# An antibody Fv against DksA

An arginine, set in a cysteine-bearing loop between helical stretches, was the most distinctive residue of our site. The target was DksA, an RNA polymerase-binding protein from Pseudomonadota, and the binder was an antibody Fv.

The target sequence: MNLIAQLGLTPYEIQDEEEYMCEDQLAHFKDYLNAWKSHLLSASVHTEGQIQDDAAAIPDANDRASYESNLGFLLKRNGRERKLVARIDKSISEIDVKSYGFCRSCGADIGLKRLEARPVANECIDCKSLAEDAEKV

The starting Fv: VH: EVQLQESGPGLVKPGGSLSLSCAASGFTFSRTPMSWVRQTPERGLEWVAYISFRGSTQYAPSTVKGRFTVSRDNAKNTLYLQMNSLTSEDTAVYYCAAGKVRGSFAFGYWGQGTLVTVSS VL: DIQMTQSPASLSASVGDRVTITCRASENILDYLAWYQQKPGKSPKLLVYNADELYEGVPSRFSGSGSGTDFSLTISSLQPEDFATYYCQHDFVRLWTFGSGTKLEIK

The predicted pose of the binder on its target:
């Protein structure tokens, strides 16, 4: 199940001859990003509560070693989610100023299909691929 | 090391034409967006034209009348600016600039500049 | 077009001073702003991009801040080599424009 469906939303249905990133398209992606942000924030609160609850129930040295390994995983996951929320907020800001959906490297349309799968994308697929190839050298 | 070298200085009469070039080395020119930026003491720095590594172009409004054309030759690592119908307001130092900052159109590398004088 | 208004147009300061230069955009450009330094007879050099990210090789005494329409460049302890003209530039969407510059002079 893809991300938009997991959030209880449906992909955008393009209307005949509408412009790229018109008001309806921008509103769709803003709803999508807000729903995703809310989902991540709910998961983050749950993770923080689990860390507090787990810390209160440490019975012995063997269980403590397993707990410390699991805690490291939870904290690392929580950090990735905070970074993702920041990227979502940036994308929402770009929607508000109507700069959303254009590649920051070449100015081309990112495209509705790519943004449905990765609504925080800020480069078109060609520029993303070229940057990744340059980093391998 | 990165080097950008504009063609030598030019003197041209009003209404005339001039072609500038910029030779690039020390970086992957064919994957780098390029710009021309000009400068006068009165107006300061002014972005003139941009060309992506795929050849798409943008022009400042002062060049919207079709007087300037930016182009590139990735095989020769060279950026060009064709300037037509020149007026005294086009007198400036012209810089070749490279956008070598991912996620930003800022100009990370600059040439030394070349003076273009439009005078009768 | 988005206009970039720099202030002050010039200022005098002494070695060791903390100086702040400002740049205002005529509309919201998020954090898409760069700062350049230019010395007489030389080409500009990039200092800061995306409002607060320091370009490689730039000394840490330089810092940028701001978002939206109001931006600043700060030099925490002025050095003799910092006397130059400073320009801001937006790189928001299209039609990128520079500010008119701030000349920083010794004294």
């Amino acid at each position: 199940m893809n991300l938009i469906a997991q959030l209880g939303l449906t992909p955008y249905e393009i209307q005949d001859e509408e412009e790229y990133m018109c008001e309806d398209q921008l509103a769709h992606f803003k709803d999508y990003l807000n729903a995703w942000k809310s989902h991540l924030l709910s998961a983050s609160v749950h993770t923080e509560g689990q860390i507090q609850d787990d810390a209160a129930a440490i019975p012995d040295a063997n269980d403590r070693a397993s707990y410390e390994s699991n805690l490291g995983f939870l904290l690392k996951r929580n950090g990735r989610e905070r970074k993702l929320v920041a990227r979502i907020d940036k994308s929402i800001s770009e929607i508000d100023v109507k700069s959303y959906g254009f590649c920051r490297s070449c100015g081309a349309d990112i495209g509705l299909k790519r943004l449905e799968a990765r609504p925080v994308a800020n480069e078109c697929i060609d520029c993303k691929s070229l940057a990744e190839d340059a980093e391998k050298v | 090391e990165v080097q950008l070298q504009e063609s030598g200085p030019g003197l041209v009469k009003p209404g005339g034409s001039l072609s500038l070039s910029c030779a690039a080395s020390g970086f992957t020119f064919s994957r780098t967006p390029m710009s021309w930026v000009r400068q006068t003491p009165e107006r300061g720095l002014e972005w003139v034209a941009y060309i992506s590594f795929r050849g798409s172009t943008q022009y400042a409004p002062s060049t919207v009348k079709g007087r300037f054309t930016v182009s590139r030759d990735n095989a020769k690592n060279t950026l060009y600016l064709q300037m037509n119908s020149l007026t005294s307001e086009d007198t400036a130092v012209y810089y070749c600039a490279a956008g070598k900052v991912r996620g930003s159109f800022a100009f990370g590398y600059w040439g030394q500049g070349t003076l273009v004088t439009v005078s009768s | 077009d988005i206009q970039m208004t720099q202030s002050p147009a010039s200022l005098s300061a002494s070695v060791g001073d903390r100086v702040t230069i400002t740049c205002r955009a005529s509309e919201n450009i998020l954090d898409y702003l760069a700062w350049y330094q230019q010395k007489p007879g030389k080409s500009p050099k990039l200092l800061v991009y995306n409002a607060d990210e320091l370009y490689e090789g730039v000394p840490s005494r330089f810092s940028g801040s701001g978002s939206g329409t109001d931006f600043s460049l700060t030099i925490s302890s002025l050095q003799p080599e910092d006397f130059a003209t400073y320009y801001c530039q937006h790189d928001f969407v299209r039609l990128w424009t520079f500010g008119s510059g701030t000349k920083l002079e010794i004294k």

All structures here were computed, and every effect on binding was a judgment from a model's assessment of the interface, with nothing measured.

Numbering runs sequentially along each chain. Binder residues carry HC or LC, for heavy or light chain, and unlabelled residues belong to the target, including that arginine, R104. Each variant was built on and compared with the template, the best design up to that point.

## Around R104

We began with a pair of changes, HC R54Y and LC Y32R. HC R54, in CDR-H2, formed a salt bridge with D126, while LC Y32, in CDR-L1, lay against K90 and R104 and hydrogen-bonded to E94. The variant was predicted to weaken binding and was set aside. The new tyrosine offered D126 only a hydrogen bond. The new arginine put positive charge beside R104, which lost its bonds to LC D91 and paired with LC D31 instead. Both the lost charge pairing and the repulsion were plausible costs, but they could not be separated.

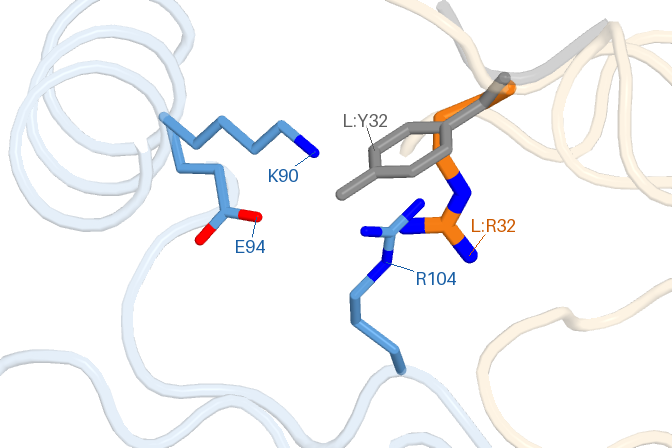
LC Y32R is shown with target K90, E94 and R104, the old side chain in gray, the new one in orange and the target's residues in blue. Only one of the repeated predictions is pictured each time, with dashes for its possible hydrogen bonds; only those that persist from model to model count as bonds in the text.

HC F105M replaced a CDR-H3 phenylalanine that rested on R104. This change was predicted to strengthen binding, and the variant became the template. Methionine kept that contact, added a backbone-to-backbone hydrogen bond with R104, and reached along S105, C106 and G107. A flexible, unbranched side chain probably followed the loop's contour better than a rigid ring.

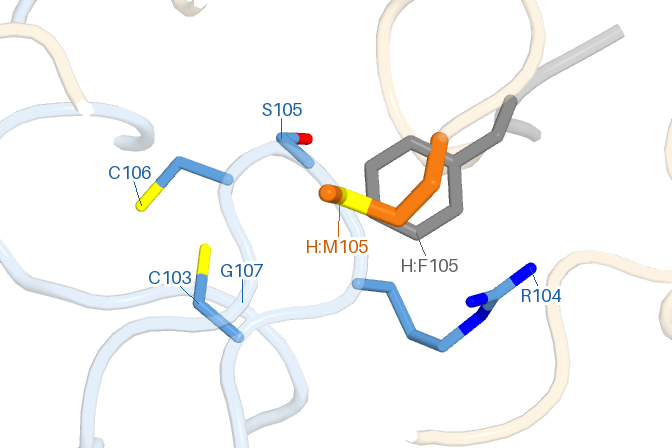
HC F105M is shown with target C103, R104, S105, C106 and G107.

Next door, HC S104H altered a serine whose backbone hydrogen-bonded to the backbone of R104. We were left with a design expected to be a far weaker binder, and the serine stayed. The model could no longer place the Fv with confidence, so there were no new contacts to interpret. Perhaps a ring could not fit where the two backbones came so close.

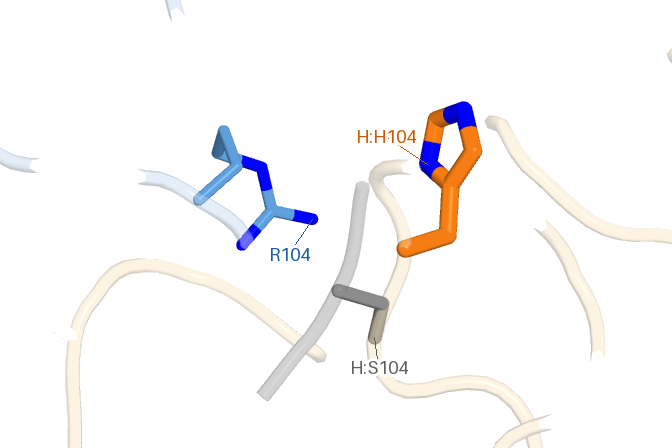
HC S104H is shown with target R104.

## CDR-H3 and the target loop

HC G99L put a side chain on a glycine that only grazed S105. It was expected to help, and it joined the methionine in the template. Yet leucine also only grazed S105. The differences lay elsewhere: LC R94 gained contacts with F102 and G107, while LC Y32 left K90 and LC D91 lost its backbone hydrogen bond to R104. Replacing a flexible glycine may have steadied CDR-H3, but the local contacts did not explain the gain.

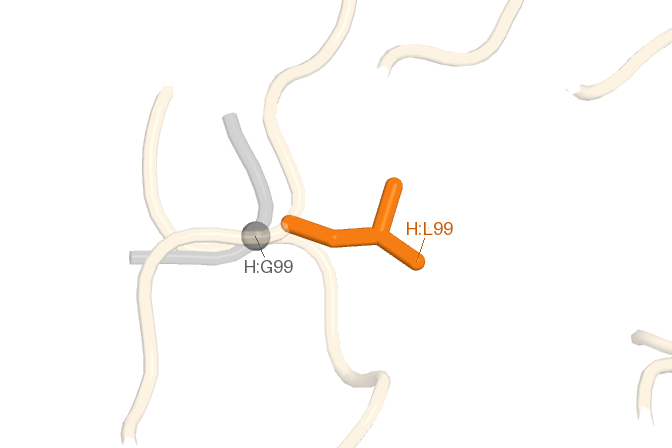
HC G99L is shown alone, with no target residue near enough to be drawn.

HC R102 sat against E123 and A131 and made salt bridges with E123 and E135. With HC R102H, predicted binding hardly moved, so the template kept its arginine. Histidine hydrogen-bonded to E123 and still touched A131. That suggested a polar contact could serve about as well as the salt bridges here.

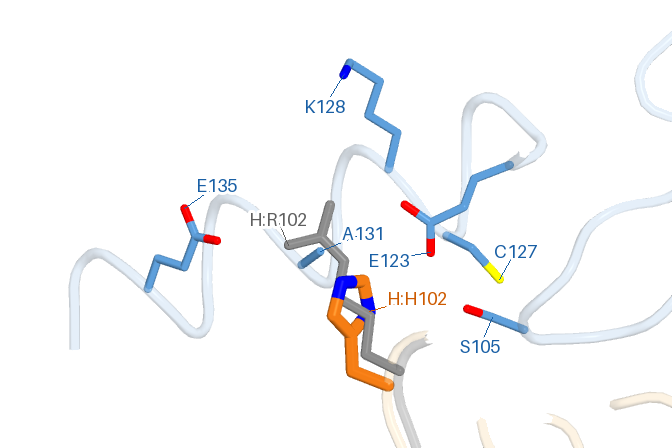
HC R102H is shown with target S105, E123, C127, K128, A131 and E135.

Then came HC G103K, at a glycine that made a backbone hydrogen bond to S105. It was expected neither to help nor to hurt and was not kept. Lysine preserved the bond and leaned on E123, while the light chain traded the LC R94 contacts with F102 and G107 for its earlier ones with K90 and R104. The position apparently had room for a long side chain.

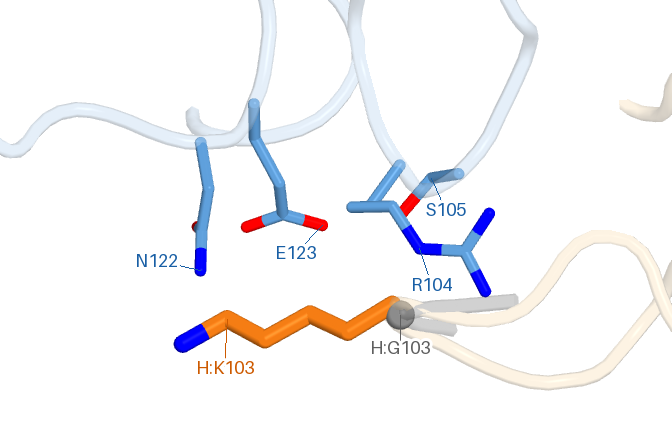
HC G103K is shown with target R104, S105, N122 and E123.

## The light chain's contacts

LC R94V removed a CDR-L3 arginine that touched F102 and G107, hydrogen-bonded to the G107 backbone and formed a salt bridge with D109. The variant was expected to bind about as well as the template, which stood. Valine scarcely reached G107, but LC Y32 again met K90 and LC D91 recovered its backbone bond to R104. The light chain seemed to have alternative sets of contacts of similar worth.

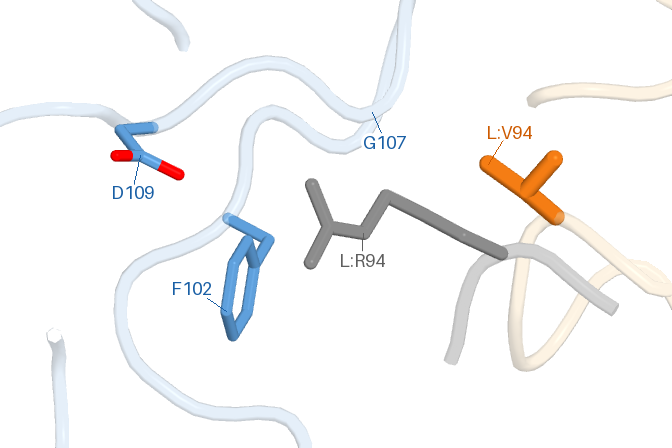
LC R94V is shown with target F102, G107 and D109.

In CDR-L1, LC L30Q exchanged a leucine that nestled against S93, E94 and V97 on a target helix. The change was predicted to weaken binding sharply, and leucine remained. Glutamine only brushed K90, S93 and E94 and no longer touched V97, and LC R94 came away from G107. A polar amide was probably a poor substitute for a branched hydrocarbon on this patch.

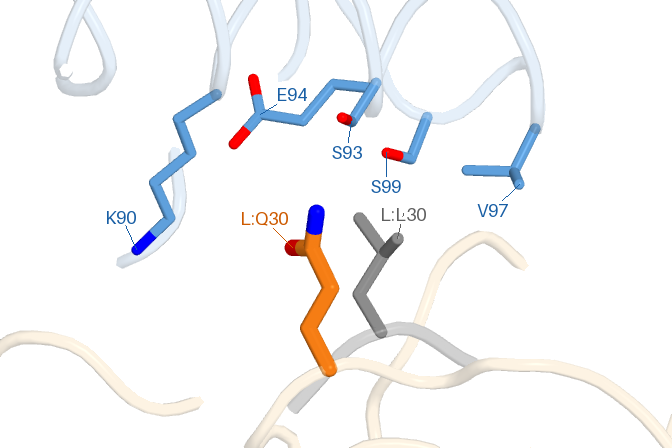
LC L30Q is shown with target K90, S93, E94, V97 and S99.

## Where the CDR3 loops met the target

HC S104Y and LC D91N came together, at the serine bonded to the backbone of R104 and the aspartate that formed a salt bridge with its side chain. The pair was expected to hurt badly and was dropped. Tyrosine lay against R104 without the backbone bond, asparagine hardly touched it, and HC R102 lost its salt bridge with E123. Bulk at HC 104 fitted the histidine result, but neutralizing the aspartate could also have contributed.

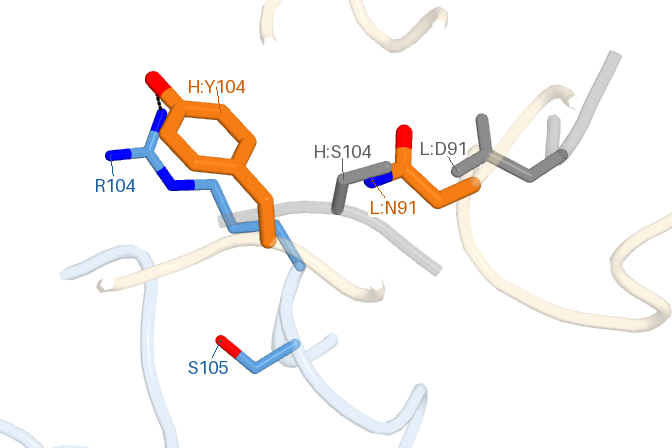
HC S104Y and LC D91N are shown with target R104 and S105.

HC K100R swapped a CDR-H3 lysine that had no stable contact with the target. No real effect on binding was predicted, and the template was unchanged. Arginine found no lasting partner either, as seemed reasonable for a charge-preserving swap outside the contact surface.

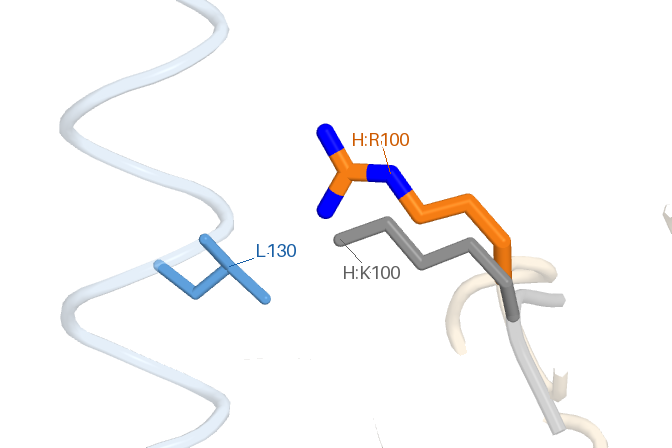
HC K100R is shown with target L130.

Another variant combined HC P33A and LC F92A. The CDR-H1 proline touched C106, and the CDR-L3 phenylalanine covered V97 and S99. The result was expected to be a stronger binder, so both alanines entered the template. HC A33 still touched C106, whereas LC A92 only skimmed S99 and R104. HC Y50 gained contact with G107 and a hydrogen bond to the A108 backbone, and HC L99 met C106 as HC M105 left it. Smaller side chains may have let the target loop settle differently against the heavy chain, though neither change could be credited alone.

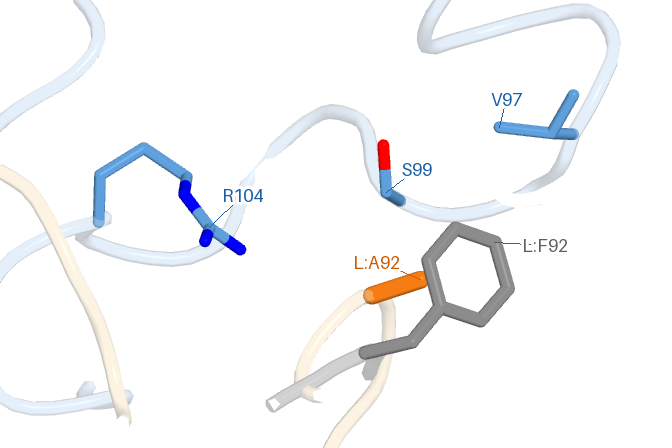
LC F92A is shown with target V97, S99 and R104.

HC S104P was paired with LC N28H, changing the serine at the R104 backbone and a CDR-L1 asparagine that touched V97. Binding was predicted to weaken greatly, and neither change was retained. Histidine still touched V97, but proline made no stable contact, and neighbouring HC G103 lost its bond to S105. Proline lacks a backbone NH and restricts loop shape, which made it the likelier cause, although it was not tested alone.

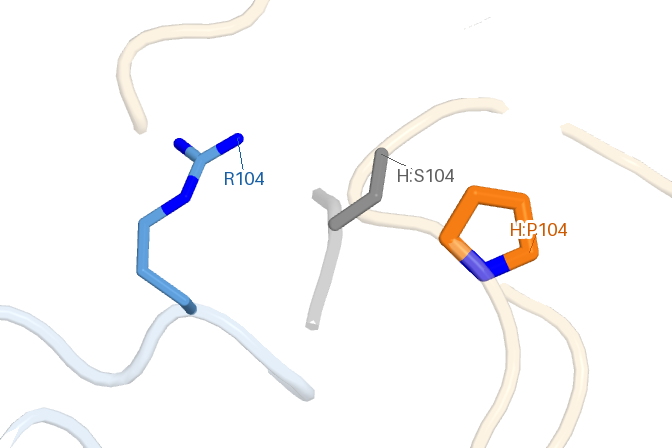
HC S104P is shown with target R104.

## The heavy chain at L130 and C106

HC R31T shortened a CDR-H1 arginine that lay on L130. The variant was expected to be neither a stronger nor a weaker binder, and we kept arginine. Threonine touched L130 too, so this nonpolar contact apparently needed neither length nor charge.

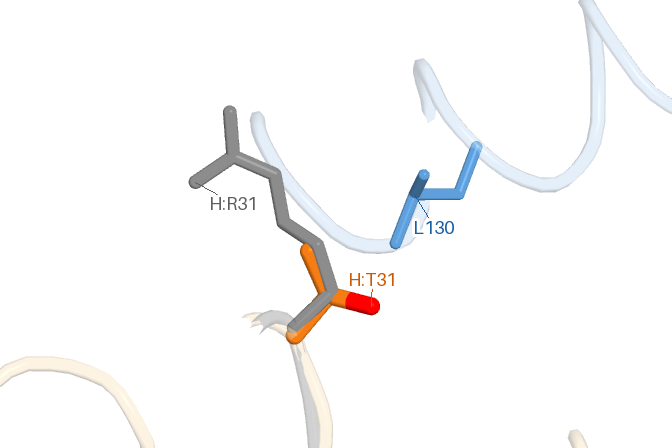
HC R31T is shown with target L130.

HC L99H revisited the leucine that now rested on C106. Predicted binding was essentially the same, so leucine stayed. Histidine only grazed S105, and HC R102 came near the like-charged K128. The C106 contact thus seemed dispensable, consistent with the idea that having a side chain here mattered more than its identity.

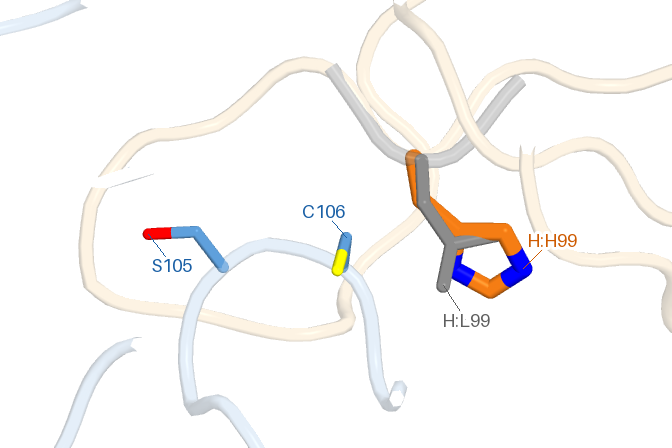
HC L99H is shown with target S105 and C106.

## What this surface wanted

The best design carried HC P33A, HC G99L, HC F105M and LC F92A. It was expected to be a far stronger binder than the starting Fv, and its interface was modelled with confidence.

Its sequence: VH: EVQLQESGPGLVKPGGSLSLSCAASGFTFSRTAMSWVRQTPERGLEWVAYISFRGSTQYAPSTVKGRFTVSRDNAKNTLYLQMNSLTSEDTAVYYCAALKVRGSMAFGYWGQGTLVTVSS VL: DIQMTQSPASLSASVGDRVTITCRASENILDYLAWYQQKPGKSPKLLVYNADELYEGVPSRFSGSGSGTDFSLTISSLQPEDFATYYCQHDAVRLWTFGSGTKLEIK

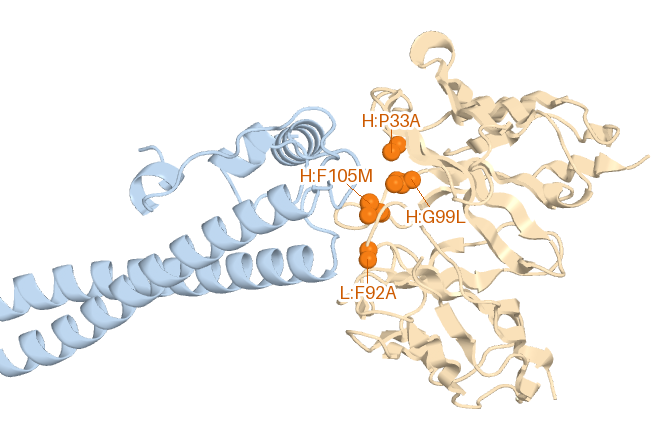
The whole final complex is shown with the target in pale blue, the binder in pale orange and the side chains that differ from the start as orange spheres.

The predictions favored a close fit to the target loop from R104 to A108. That meant a small serine at HC 104 and a flexible methionine at HC 105, both bonded to the R104 backbone, with HC Y50 bonding farther along the loop. They also favored leucine or histidine at HC 99, where the start had glycine, and alanines at HC 33 and LC 92, taken as a pair.

On the helices, they favored nonpolar leucine at LC 30 against V97. LC Y32 and LC D91 beside R104, and HC R54 at D126, looked worth preserving, though each was changed only in combination. HC 31, 100, 102 and 103 and LC 94 each tolerated the substitution tried, without predicted gain.

What the predictions advised against was a ring or proline at HC 104, a polar amide at LC 30 and, less certainly, adding positive charge or removing negative charge beside R104.